# Reshaping a nanobody against the ParE toxin

The surface this nanobody covers on ParE, a toxin from Terrabacteria group bacteria, centers on the first strand and the helix that follows it. An arginine and aromatic side chains line the strand region, the helix offers a hydrophobic patch, and charged residues dot the rim.

Target sequence: MFIRITPLALVDLQDIKKYIFAELQNQAAAENTLRKIIAAYKKLADVPFLGSSLATKIDVPTDYRFLISGAYLIFYKIEDRYISISRIIYGKRDYAKILFGELA

Starting nanobody: EVQLVESGGGLVQTGGSLRLSCTASGSISDFKEIGWYRQVPGTQYELVAGITRKGSIYYEDSVKGRFTISRDNAKNTLYLQMNSLKPEDTGMYYCAGARLSRSRPSWGQGTQVTVSS

Numbering runs sequentially along each chain, without an antibody scheme. All structures here are predicted, and every binding outcome is computed from them rather than measured.

In the starting model, binder E33 forms a salt bridge with target R4, which binder Y37 also hydrogen bonds. Binder L47, T52 and Y58 cover the helix, while CDR3 reaches target K77, E79 and D80. Each variant is built on the best design so far, called the template, and compared with it. Swaps always refer to the binder.

## K32Q, S56A and R104S

With these swaps, predicted affinity worsens sharply. In the template, binder K32 rests on target L8, S56 meets target V11, and R104 pairs with target E79 and D80. Losing those salt bridges could matter, but the variant has no reliable placement to inspect. The starting design stays.

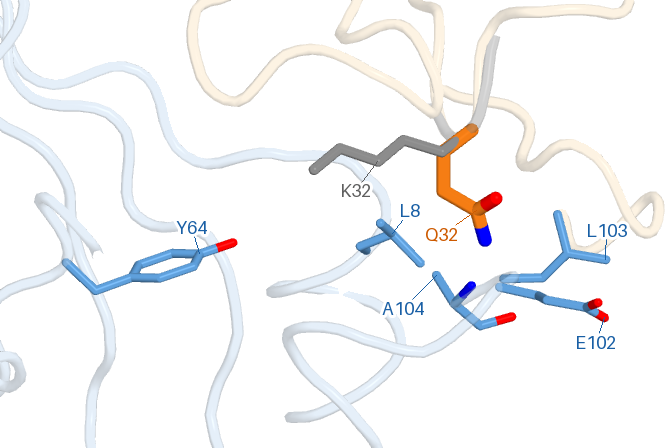
K32Q laid onto the template's pose near target L8 and Y64, with the old side chain gray, the new one orange and target residues blue. These views use one predicted model apiece and draw its polar contacts as dashes; the description keeps to bonds found in a majority of the models.

## S56A, S101G and R102Y

This variant shows essentially unchanged predicted binding, and is not adopted. Binder A56 still meets target V11, suggesting that the serine hydroxyl is dispensable. In CDR3, G101 loses a backbone hydrogen bond to target K77 and Y102 finds no lasting partner, with no evident net cost.

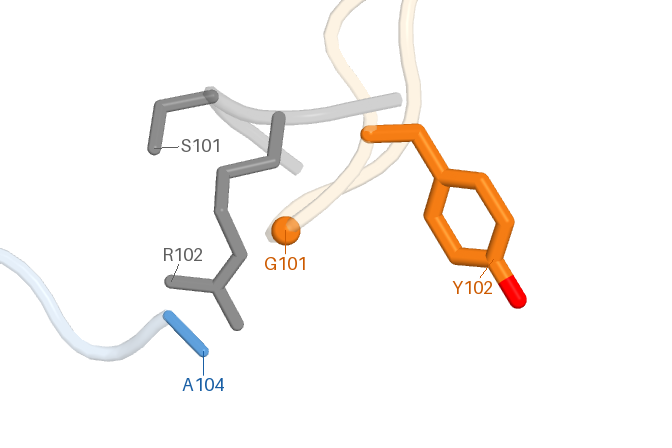
S101G and R102Y near target A104, with the old binder laid onto the new pose.

## E33Q, Y58F, R102N and P105L

This set is worth a look because it severely impairs modelled binding. Glutamine removes the charge that binder E33 offers target R4, and leucine replaces a proline lying against target R4, E79 and Y82. The lost charge is a plausible cause, though no trustworthy complex emerges to separate the four swaps.

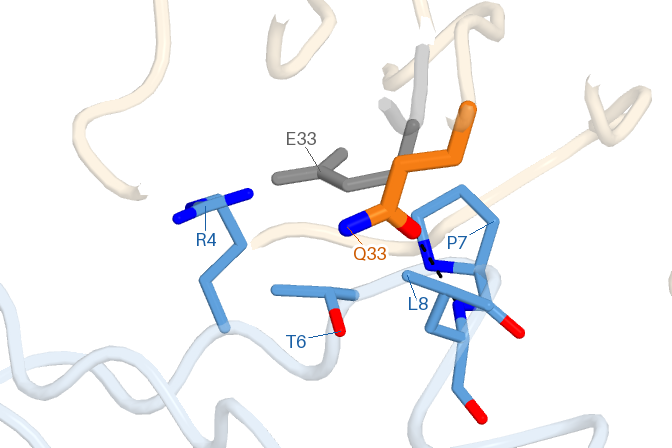
E33Q beside target R4, T6, P7 and L8.

## E33Y, G35F and S101K

Relative to the template, these swaps are predicted to strongly disfavor complex formation. Target R4 again loses its acidic partner, and a phenyl ring replaces binder G35, which only grazes target P7. Two new aromatics may crowd CDR1, but the variant's position is too uncertain to tell.

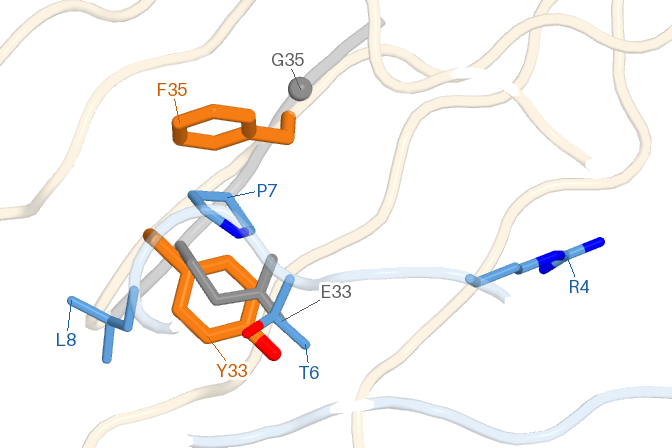
E33Y and G35F near target R4 and P7.

## S101G, R102Y and P105G

Against the template, the computed verdict is better binding. Binder G105 trades proline's packing for a backbone hydrogen bond to target E79, and binder S103 gains a hydrogen bond to target D63. Neither G101 nor Y102 holds a steady contact.

Those two swaps made no net difference alongside S56A, which points toward P105G without testing it alone. Glycine's flexibility may let CDR3 settle against the acidic rim. This variant becomes the template.

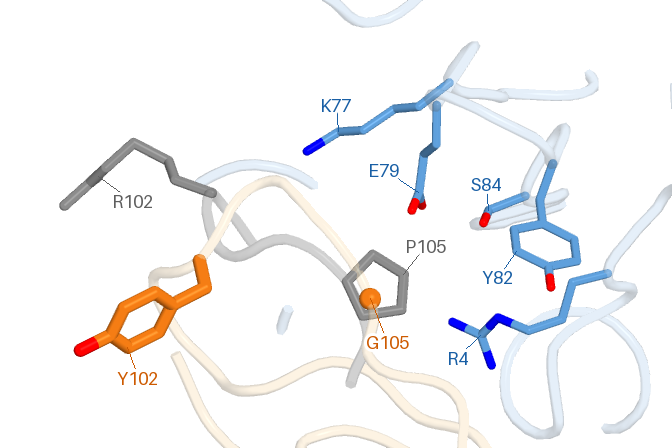
P105G and R102Y with target R4, K77, E79 and Y82.

## I51V, A96P and R104S

Predicted affinity drops steeply with this trio, and the binder finds no dependable placement. Serine cannot keep binder R104's salt bridge to target D80. Binder I51 and A96 hardly reach the target, but proline removes a backbone hydrogen bond donor and could distort the base of CDR3.

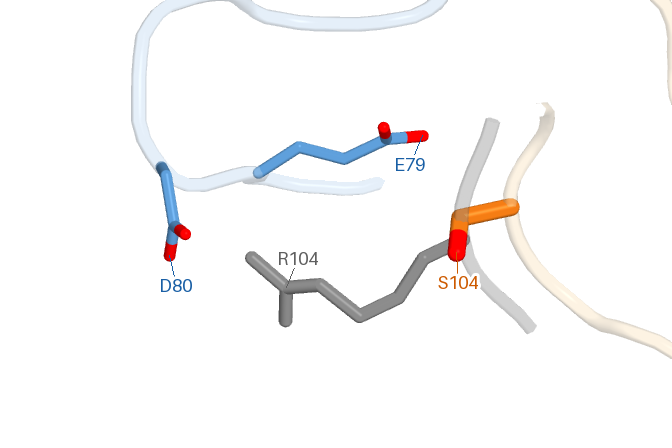
R104S beside target E79 and D80.

## K32V, I34F, K54V and Y58V

This variant shows greatly reduced binding in the model. Binder V32 lies against target L8 and V58 against target P7, L10 and V11, while V54 loses lysine's contact with target L103.

Despite some new contacts elsewhere, binder E33 loses its salt bridge to target R4, T52 leaves target P7, and G105 releases target E79. Extra hydrophobic contact apparently cannot make up for these losses.

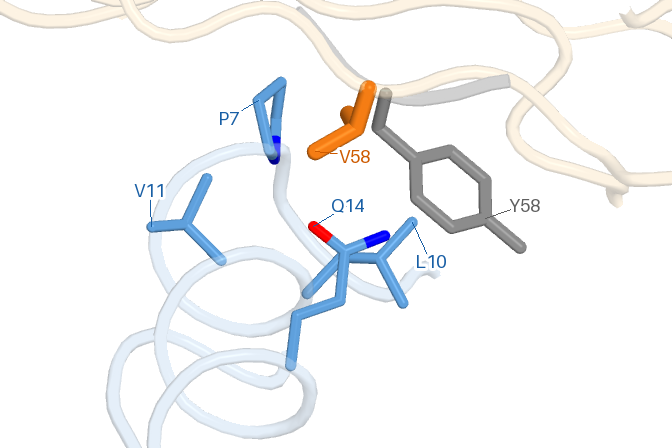
Y58V against target P7, L10, V11 and Q14.

## K32F, I34F, I51L and K54R

These swaps deserve attention because they are expected to weaken binding considerably. Binder F32 reaches target L8, but R54 gives up target L103, and F34 and L51 only skim target P7. Binder Y37 loses its hydrogen bond to target R4, and the same T52 and G105 contacts disappear again. Both this variant and the previous one contain I34F, whose bulk may shift the binding face from within.

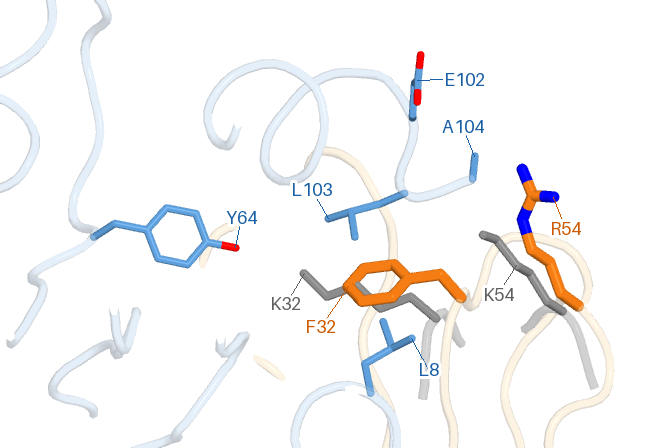
K32F and K54R near target L8, E102 and L103.

## Y58W, A98D and G105R

Compared with the template, this combination seems to disfavor the modelled complex heavily. Tryptophan enlarges the ring over target L10, aspartate adds charge near target R4, and arginine replaces the glycine bonded to target E79. The charges look complementary, yet no convincing arrangement results, so contacts cannot explain the loss.

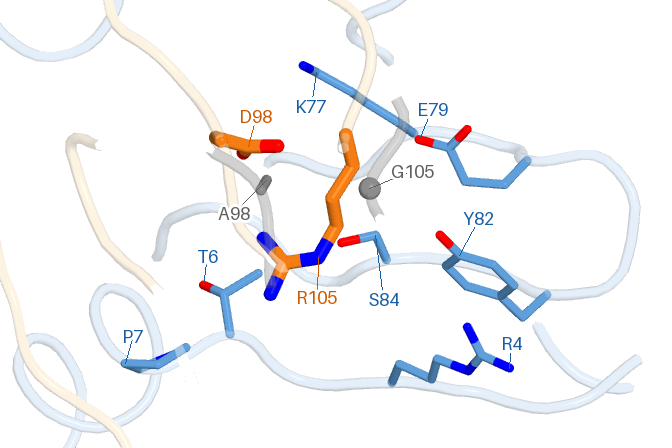
G105R and A98D with target R4, E79 and Y82.

## K32E, E33Y and A96R

Set against the template, the prediction comes out far worse, with no settled binding mode. Binder E33's salt bridge is no longer possible, and an acid at neighboring position 32 does not rescue this combination. Binder R96 might also repel target R4.

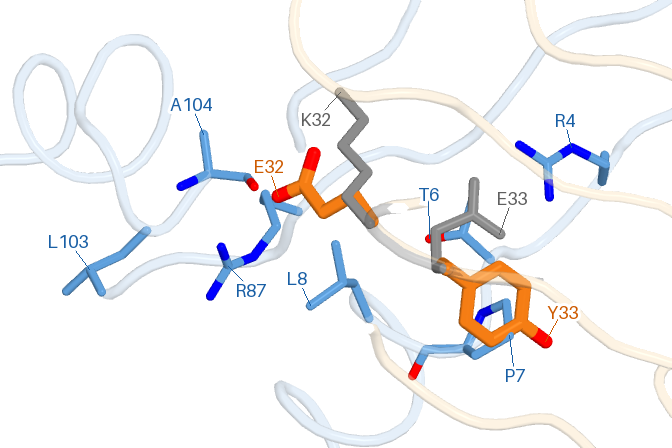
E33Y and K32E laid onto the template's pose near target R4, L8 and R87.

## K32Q, Y58W, Y102I and R104S

With these swaps, predicted affinity improves. Binder W58 keeps the contact with target L10 and extends to Q14, plausibly because its larger ring spans more of the helix. Binder Q32 settles on target L8, while I102 and S104 only brush the rim. The salt bridge to target D80 is gone, but binder K54 gains one with target E102, which binder L100 now touches too.

All four swaps enter the template, and none can claim sole credit. Three appeared in much poorer variants, so their context evidently matters.

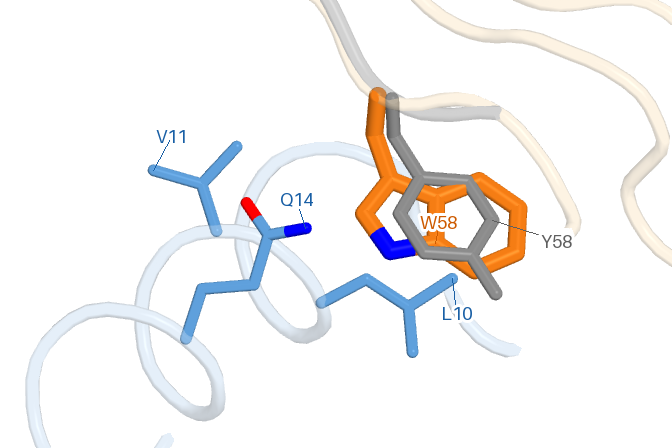
Y58W beside target L10, V11 and Q14.

## E33K, G50T, R53M and G97R

This variant shows far weaker predicted binding and cannot be placed reliably. Lysine reverses the charge facing target R4, and binder R97 adds another positive group nearby, making repulsion a reasonable guess. Binder G50 and R53 had only glancing contacts, with target P7 and E102 respectively.

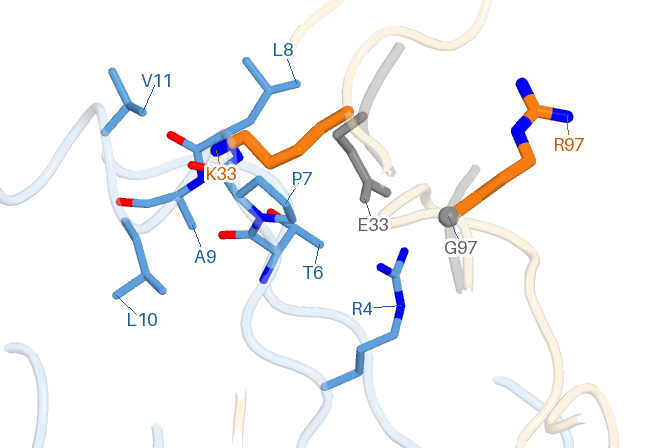
E33K and G97R laid onto the template's pose near target R4, T6 and P7.

## G50L, W58L, I102Y and S104Y

This group merits a look because it badly impairs computed binding. Binder L58 lacks the broad ring that covered target L10 and Q14, L50 adds bulk near target P7, and two tyrosines enlarge CDR3. Lost coverage or crowding could be responsible, but the geometry is unresolved.

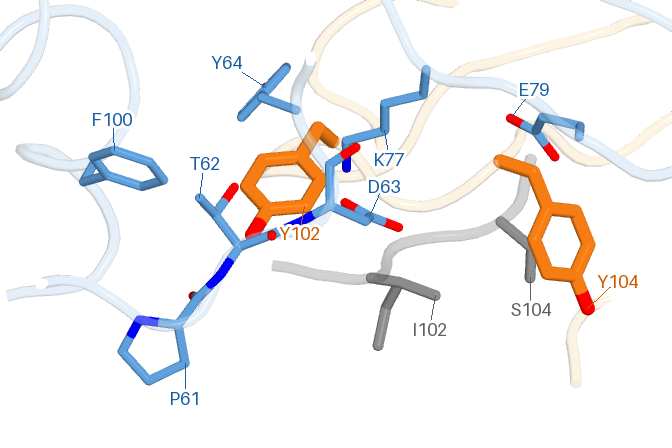
S104Y and I102Y laid onto the template's pose near target D63, K77 and E79.

## A96W, G97R and G105M

Relative to the template, these swaps make the predicted complex much less favorable. Binder A96 and G97 sit at the edge of target R4, and G105 bonds to target E79 through its backbone. No clear pose survives, perhaps because CDR3 lacks room for three large side chains here.

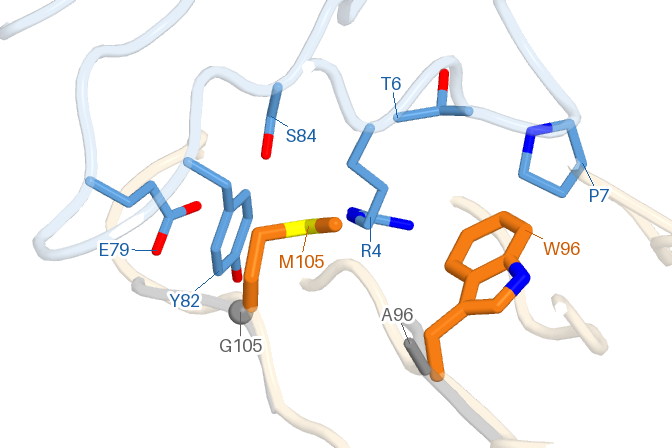
G105M and A96W laid onto the template's pose near target R4, E79 and Y82.

## E33D, G35D and G105P

The computed comparison with the template reads far worse, with the binder's placement uncertain. Binder D33 keeps its charge but has less reach toward target R4, and D35 puts an acid near the nonpolar target P7. Restoring proline at 105 may also undo the backbone bond to target E79.

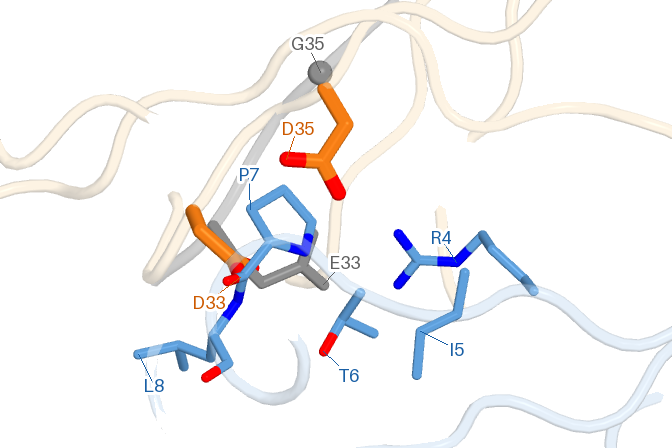
E33D and G35D beside target R4, I5 and P7.

## T52N, W58K and G105P

Expected affinity falls a long way with these swaps. Binder T52 and W58 cover target P7, L8, L10 and Q14, a largely hydrophobic stretch that probably suits asparagine and lysine less well. Proline also returns to CDR3, and without a credible pose these effects cannot be separated. The template stays.

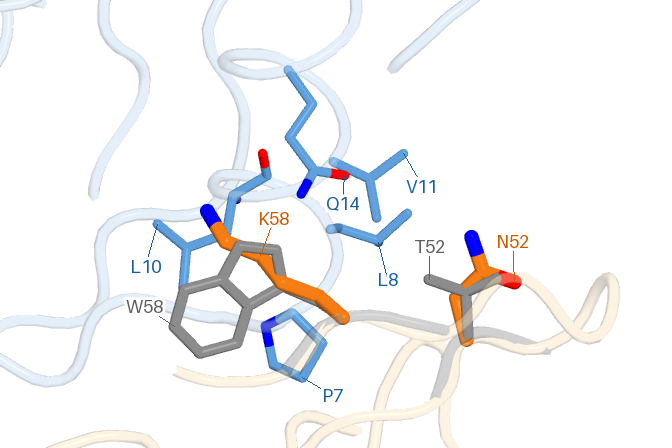
W58K and T52N laid onto the template's pose near target P7, L8, L10 and Q14.

## K32Q, Y58W, S101G, R102I, R104S and P105G together

The best design carries these six changes from the start. Its predicted binding is far better than the original's, and its interface is modelled with confidence.

Final sequence: EVQLVESGGGLVQTGGSLRLSCTASGSISDFQEIGWYRQVPGTQYELVAGITRKGSIWYEDSVKGRFTISRDNAKNTLYLQMNSLKPEDTGMYYCAGARLGISSGSWGQGTQVTVSS

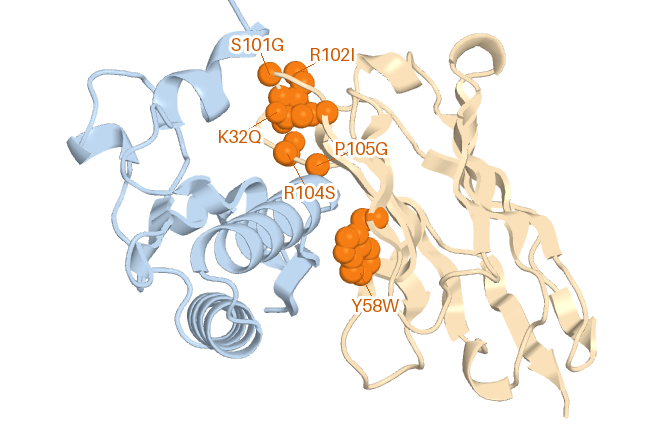
The whole final complex, with the target pale blue, the binder pale orange and side chains that differ from the start as orange spheres.

## What ParE wants from a binder

The predictions favor surrounding target R4 with a glutamate at binder position 33 and the aromatics Y37 and W107. Every variant that replaces E33 fares much worse, though always with other swaps present. Binder Y45 covers target F2, while Q32, L47, T52, S56 and a broad ring at 58 supply uncharged packing along the helix.

At the acidic rim, the models favor a flexible binder G105 bonding to target E79, a polar S103 facing target D63, and a positive K54 pairing with target E102. The salt bridge to target D80 appears expendable.

They disfavor combinations that put bulk, charge or proline at the small binder residues G35, G50, A96, G97 and A98, or phenylalanine at 34. A position that scarcely touches ParE does not necessarily have room to grow.